# Nanobody design against a Shewanella DUF1488 protein

The target is a DUF1488 domain-containing protein from Shewanella.

Target sequence: MNQSVIFGDSCQWDTDRSSVHFVAQQQGMTIDCYINLAALLALSGLEEAQPQQVIALFEQFRFDIEDRAQELIDQEAVDEQGCLVINSI

Starting nanobody sequence: QVQLVESGGGLVQAGGSLRLSCAASRSTSIPILMGWYRQAPGKQRELVADIYDRGSTNYADSVKGRFTIARDNAKNTAYLQMNSLKPEDTAVYYCNALLYDGSFVSLWGQGTQVTVSS

Co-folded model of the target and the binder:
Amino acid sequence: MNQSVIFGDSCQWDTDRSSVHFVAQQQGMTIDCYINLAALLALSGLEEAQPQQVIALFEQFRFDIEDRAQELIDQEAVDEQGCLVINSI
Amino acid sequence: QVQLVESGGGLVQAGGSLRLSCAASRSTSIPILMGWYRQAPGKQRELVADIYDRGSTNYADSVKGRFTIARDNAKNTAYLQMNSLKPEDTAVYYCNALLYDGSFVSLWGQGTQVTVSS
């Protein structure tokens, strides 16, 4: 049985992962979610972005990104650290 | 202008091995991240493996223990050793490199076919 997933409003750049980090909750459990920059650029139709544009690009496509994250959570596709990583394009 | 030069790939029987290479030609900086995505017909392009300039790696669950990614920063080249190949690994494999030179630039190779026969 799939449970409701709720996404938080915050997001931030994670330099070590070259990804934007955002948070989901399911059944009171926090799921750390990441979309890598290659996937974000591809979703945005861009090949290049300035560092200061990255968060704005995430926010512009947030609903699409959260929809994809929801699909992956429903498939139980978290990694060994319990993190969800969006790497498909 | 930076270009990705891919080599390797081809046809192999199940259980066999292949090695892919990808060099960031004419790059003046070390790519932050190099790796491979693959795309089978009718599917999205999915990450196979990548490796950061400092050496940390990520692998798709489906290839863990079978594929190994490495890089040579002096040559701006990444290598993907693919062992114990399965028919499910059949796809076009695309090299990807993330560069930073005041802006982020994501570059893609032309892709190379890997076909694993039963």

All structures and binding outcomes here are computed predictions, not measurements.

## CDR1 and the CDR3 loop

Trial 1 puts valine in place of the binder's Ile32, a CDR1 residue that only grazes target Ser18. This is predicted to diminish binding relative to the starting design, which remains the baseline, the best design so far. The variant has no reliable pose, and so faint a contact does not explain the loss.

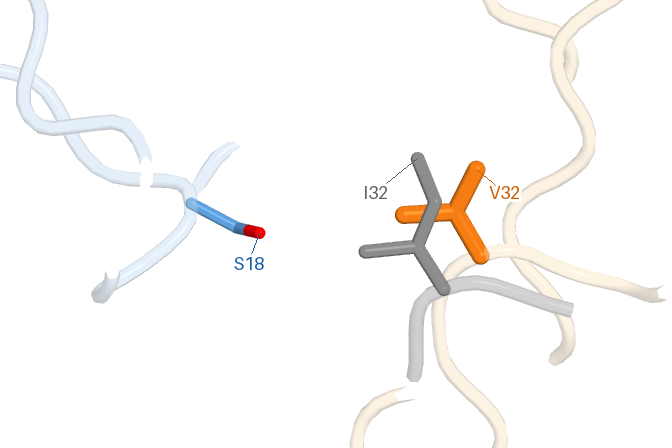
Valine in place of Ile32, with the old side chain gray, the new one orange and target Ser18 blue. The close-ups each come from a single predicted structure, whose polar contacts are dashed; only those that persist from model to model count as bonds in the text.

Trial 2 puts arginine in place of Val105, a CDR3 residue resting against target Glu48. The substitution is predicted to boost binding and joins the baseline. Arg105 only brushes target Glu47 and Glu48, so the gain probably comes from attraction between opposite charges, which needs no close packing.

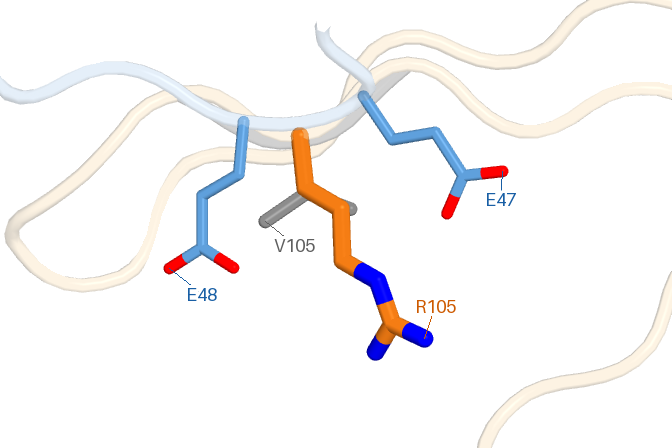
Arginine in place of Val105, beside target Glu47 and Glu48.

Trial 3 puts tryptophan in place of both Phe104 and Ser106. Phe104 nestles against target Trp13, Leu37, Pro51 and Val54, and its backbone hydrogen-bonds to that of target Ala49. Ser106 makes a similar backbone bond with target Glu47. Together the substitutions are predicted to diminish binding sharply, and both are dropped. No dependable pose emerges. Either large ring could crowd the interface.

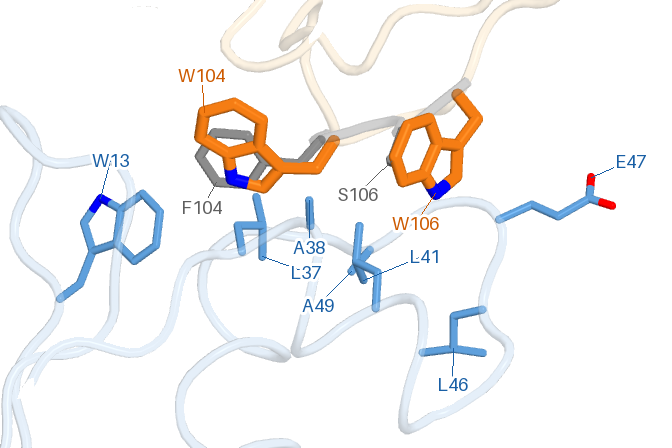
Tryptophan in place of Phe104 and Ser106, among target residues including Trp13, Leu37, Glu47 and Ala49.

Trial 4 has glutamate in place of Arg105, which lightly touches target Glu47 and Glu48. Reversing the charge is predicted to diminish binding, so arginine stays. Glu105 lies against target Glu48, while the binder's Ser103 loses its hydrogen bond to that residue. Repulsion between acids is a likely cause, consistent with arginine's advantage over neutral valine.

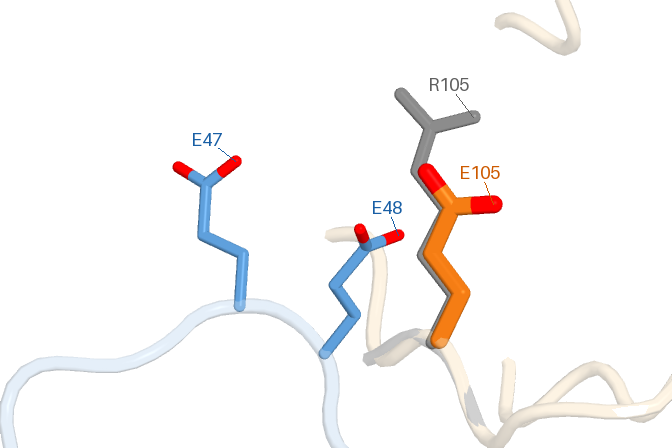
Glutamate in place of Arg105, beside target Glu47 and Glu48.

In trial 5, leucine stands in place of Phe104, whose ring covers the hydrophobic patch of target Trp13, Leu37, Pro51 and Val54. Predicted binding is greatly diminished, and the baseline holds. The variant cannot be placed with confidence. Since leucine is also hydrophobic, the patch seems to need the size or flat shape of a ring.

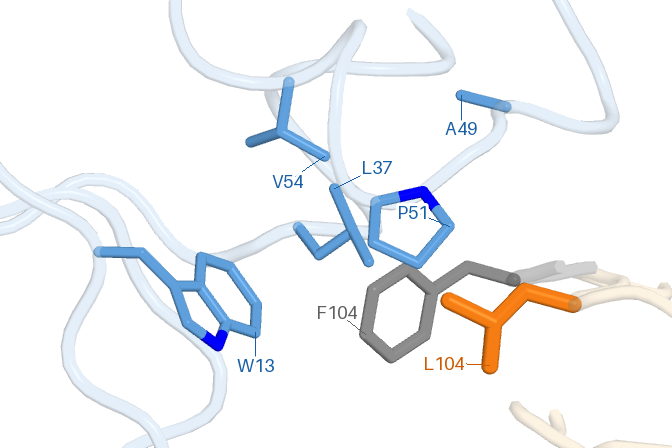
Leucine in place of Phe104, overlaid on the baseline pose with target Trp13, Leu37, Ala49, Pro51 and Val54.

Trial 6 combines tyrosine in place of Ser103 with aspartate in place of Ser106. Ser103 hydrogen-bonds to target Glu48 and rests on target Gln50, while Ser106 pairs with the backbone of target Glu47. The combination is predicted to diminish binding severely and is discarded. Its pose is uncertain. The target's glutamates may repel the aspartate, though tyrosine could also contribute.

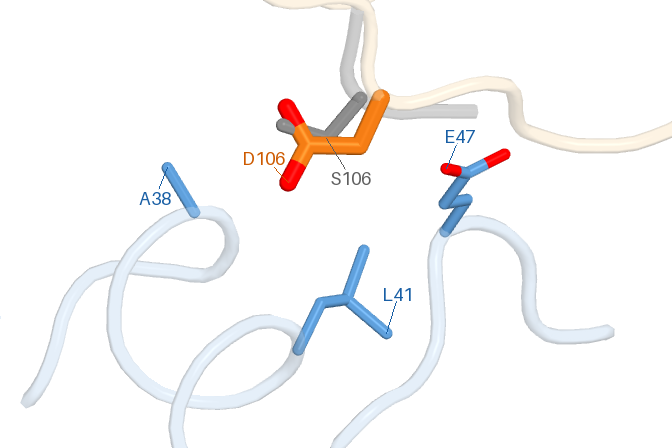
Aspartate in place of Ser106, overlaid on the baseline pose with target Ala38, Leu41 and Glu47.

## CDR2 and CDR3 around the hydrophobic patch

Trial 7 puts phenylalanine in place of Tyr52 and leucine in place of Phe104. Tyr52, in CDR2, hydrogen-bonds to the backbone of target Arg17, and Phe104 covers the hydrophobic patch. The pair is predicted to diminish binding greatly, and neither is kept. There is no trustworthy pose. Leucine alone already causes a large loss, so this says little about position 52.

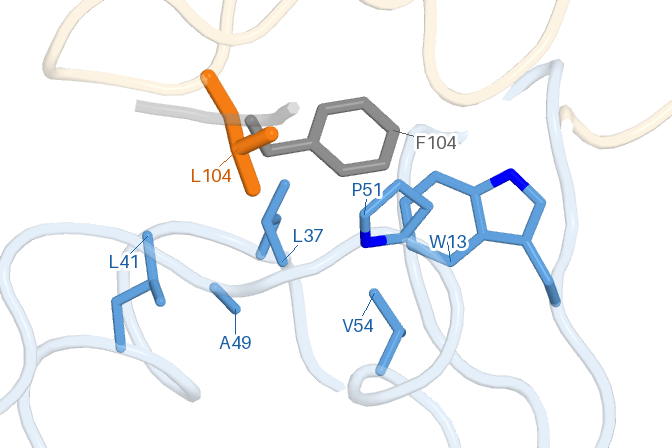
Leucine in place of Phe104, among target residues including Trp13, Leu37, Pro51 and Val54.

Trial 8 puts leucine in place of Ser103, which contacts target Glu48 and Gln50, and tyrosine in place of Phe104 on the patch. The prediction is a boost in binding, and both enter the baseline. Leu103 gives up serine's hydrogen bond but lies along target Glu48, Ala49 and Gln50. Tyr104 keeps phenylalanine's packing and backbone bond. Broader contact beside a preserved ring may explain the gain, but neither substitution can be credited alone.

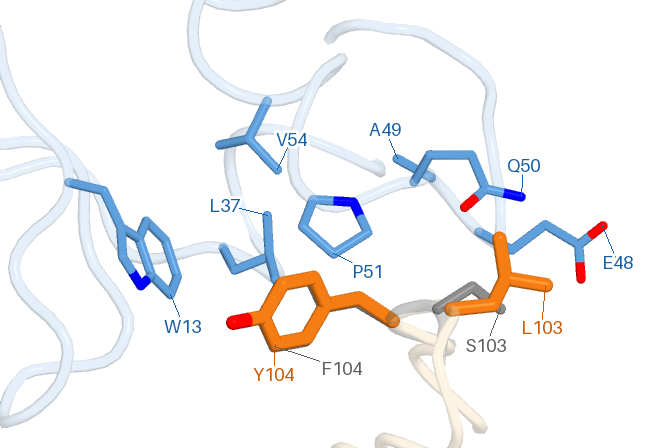
Leucine in place of Ser103 and tyrosine in place of Phe104, with target residues including Trp13, Leu37, Glu48 and Gln50.

Trial 9 has histidine in place of Tyr100, which leans on target Pro51, and threonine in place of Ser106, the backbone partner of target Glu47. Binding is predicted to diminish steeply, leaving the baseline unchanged. The pose is unresolved. Histidine may cover the proline less well, or threonine's branch may disturb the backbone pairing.

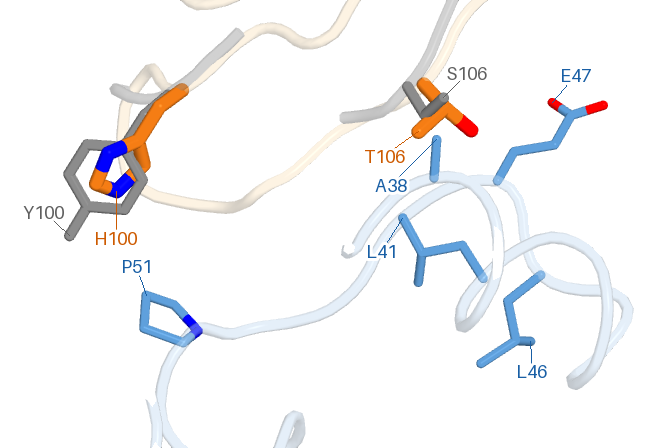
Histidine in place of Tyr100 and threonine in place of Ser106, with target residues including Ala38, Glu47 and Pro51.

Trial 10 puts tyrosine in place of Gly102, which skims target Gln50 and Pro51, and lysine in place of Ser106, bonded to target Glu47. These are predicted to diminish binding heavily and are set aside. No reliable pose results. The loop may need glycine's flexibility, a small residue at 106, or both.

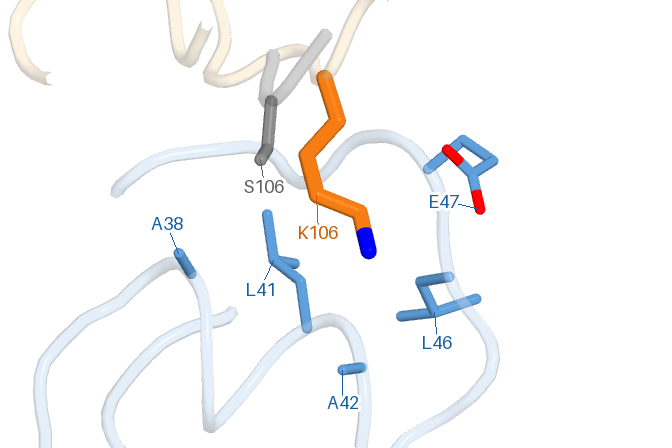
Lysine in place of Ser106, with target Ala38, Leu41, Ala42, Leu46 and Glu47.

In trial 11, methionine stands in place of Tyr104, which covers the patch and bonds to the backbone of target Ala49. It is predicted to diminish binding greatly, so tyrosine stays. Met104 meets a different surface, target Ser44, Leu46, Leu57 and Phe61, and the binder's Leu103 leaves target Ala49. The shift suggests that a flexible chain cannot anchor the loop as a six-membered ring does.

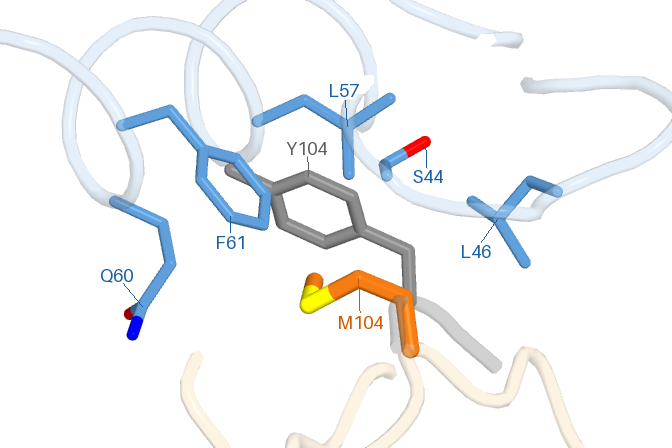
Methionine in place of Tyr104, with the old binder overlaid on the new pose near target Ser44, Leu46, Leu57, Gln60 and Phe61.

Trial 12 puts threonine in place of Leu98, which packs against target Leu37, and glutamine in place of Gly102, which grazes target Gln50 and Pro51. Predicted binding is much diminished, and neither is retained. Thr98 scarcely reaches target Leu37, and Gln102 only brushes target Pro51. Lost hydrophobic packing and a less pliable loop are both plausible causes.

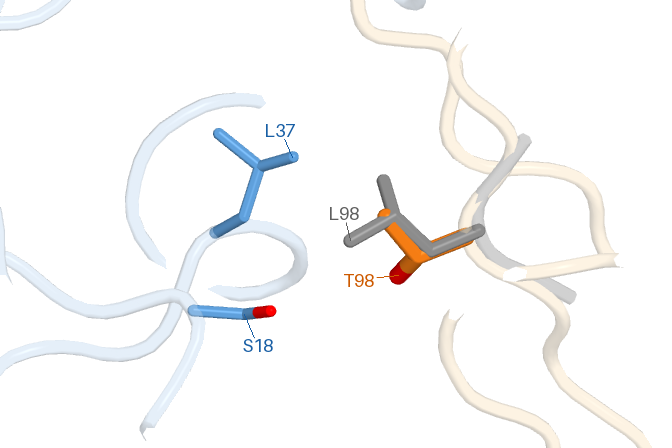
Threonine in place of Leu98, near target Ser18 and Leu37.

Trial 13 has threonine in place of Leu103, which lies along target Glu48, Ala49 and Gln50. Predicted binding is essentially unchanged, and the baseline keeps leucine. Thr103 still packs against target Glu48 and Ala49, suggesting that the Gln50 contact is dispensable here.

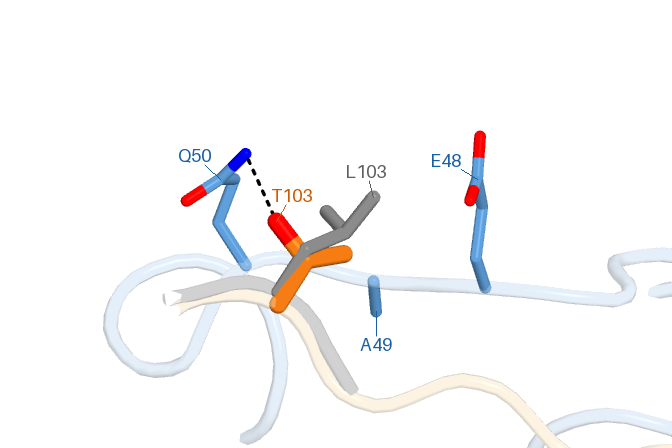
Threonine in place of Leu103, beside target Glu48, Ala49 and Gln50.

Trial 14 puts serine in place of Tyr52 and tryptophan in place of Leu103. Tyr52 rests on target Arg17 and bonds to its backbone, while Leu103 spans target Glu48 to Gln50. The pair is predicted to boost binding and is carried forward. Ser52 makes no consistent target contact, and Trp103 covers the same stretch as leucine. The broad ring may fit that loop better, but removing tyrosine could also help.

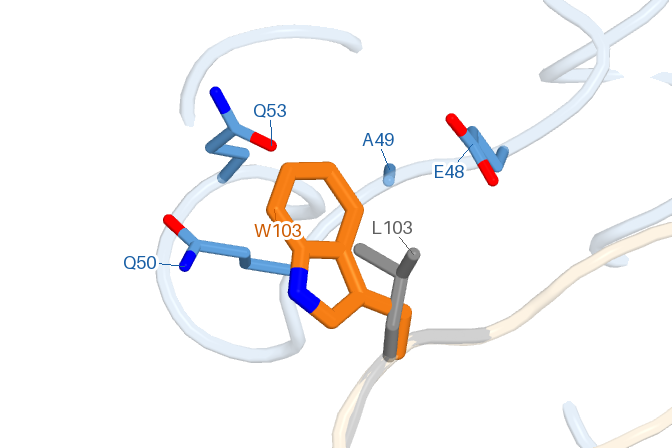
Tryptophan in place of Leu103, with target Glu48, Ala49, Gln50 and Gln53.

## CDR1 and the base of CDR3

Trial 15 puts serine in place of Ile32, which grazes target Ser18, and phenylalanine in place of Leu98, which rests on target Leu37. They are predicted to diminish binding sharply, and the baseline stands. Ser32 still barely reaches target Ser18, while Phe98 contacts target Ser18, Leu37 and Ala38. In the binder's framework, however, Gln44 loses contact with target Ser88 and Ile89, and Arg45 loses its backbone bond to target Ile89. The larger residue may tilt the binder, gaining local contact at a distant cost, though its effect is not isolated.

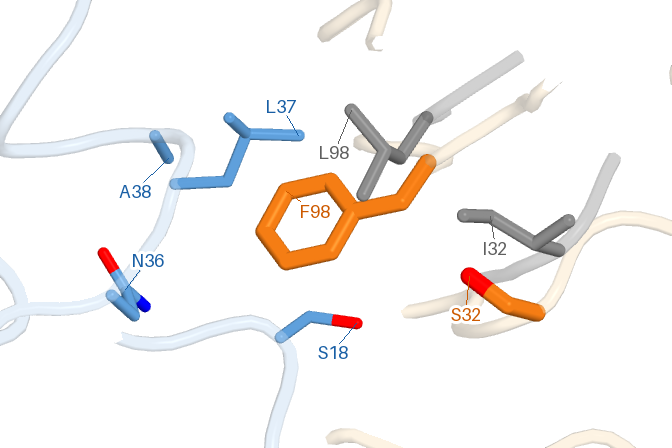
Serine in place of Ile32 and phenylalanine in place of Leu98, with target Ser18, Asn36, Leu37 and Ala38.

Trial 16 puts methionine in place of Asn96, which just reaches target Ala38. This is predicted to boost binding and becomes part of the baseline. Met96 packs against that alanine, whose methyl group probably suits a nonpolar neighbor. Elsewhere, the binder's Leu33 gains packing with target Ser18 and Asn36, and its Arg45 with target Ile89. Its Gln44 loses a hydrogen bond to target Ser88 and contact with target Ile89, suggesting that the wider interface resettles.

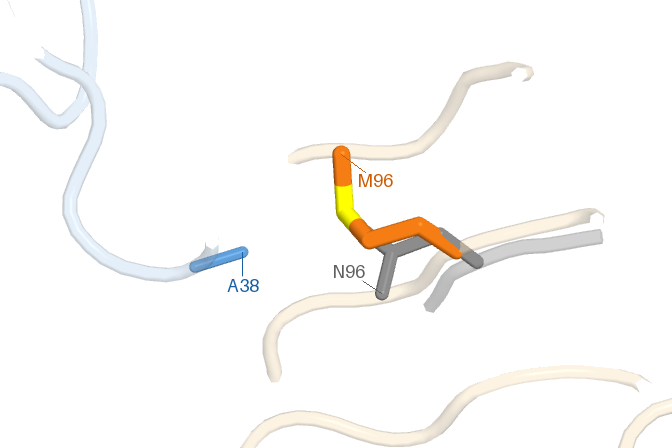
Methionine in place of Asn96, beside target Ala38.

## The whole interface

The best design overall comes from trial 16: QVQLVESGGGLVQAGGSLRLSCAASRSTSIPILMGWYRQAPGKQRELVADISDRGSTNYADSVKGRFTIARDNAKNTAYLQMNSLKPEDTAVYYCMALLYDGWYRSLWGQGTQVTVSS

It carries Ser52, Met96, Trp103, Tyr104 and Arg105, which together are predicted to boost binding greatly over the start. In its confidently modelled interface, Ser52 hydrogen-bonds to the backbone of target Asp16, and the binder's Arg54 forms a salt bridge with the same aspartate.

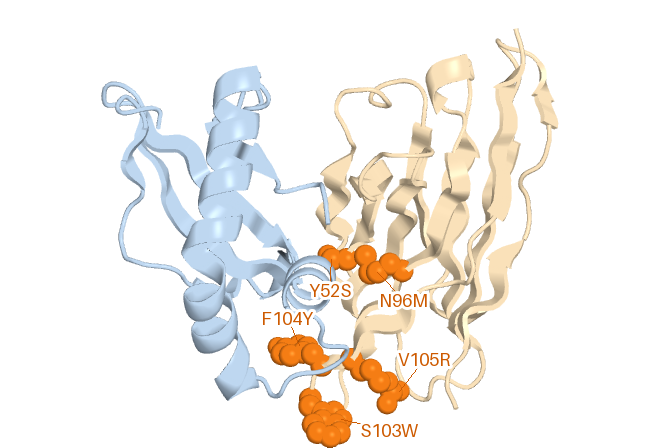
The final complex, with the target pale blue, the binder pale orange and the substituted side chains as orange spheres.

The predictions favor phenylalanine or tyrosine at binder position 104, against target Trp13, Leu37, Pro51 and Val54. They also favor a positive charge at 105, near target Glu47 and Glu48, and methionine at 96, against target Ala38. Position 103 accepts varied side chains, with tryptophan faring best alongside Ser52. Leu98 and Tyr100 supply flanking packing, while framework residues Tyr37, Arg45, Leu47 and Trp108 hold target Asn36 and the target's C-terminal end.

The predictions disfavor leucine or methionine at 104, glutamate at 105 and valine at 32. Keeping Leu98, Tyr100, Gly102 and the small, backbone-paired Ser106 also looks prudent, although each is replaced only alongside another substitution.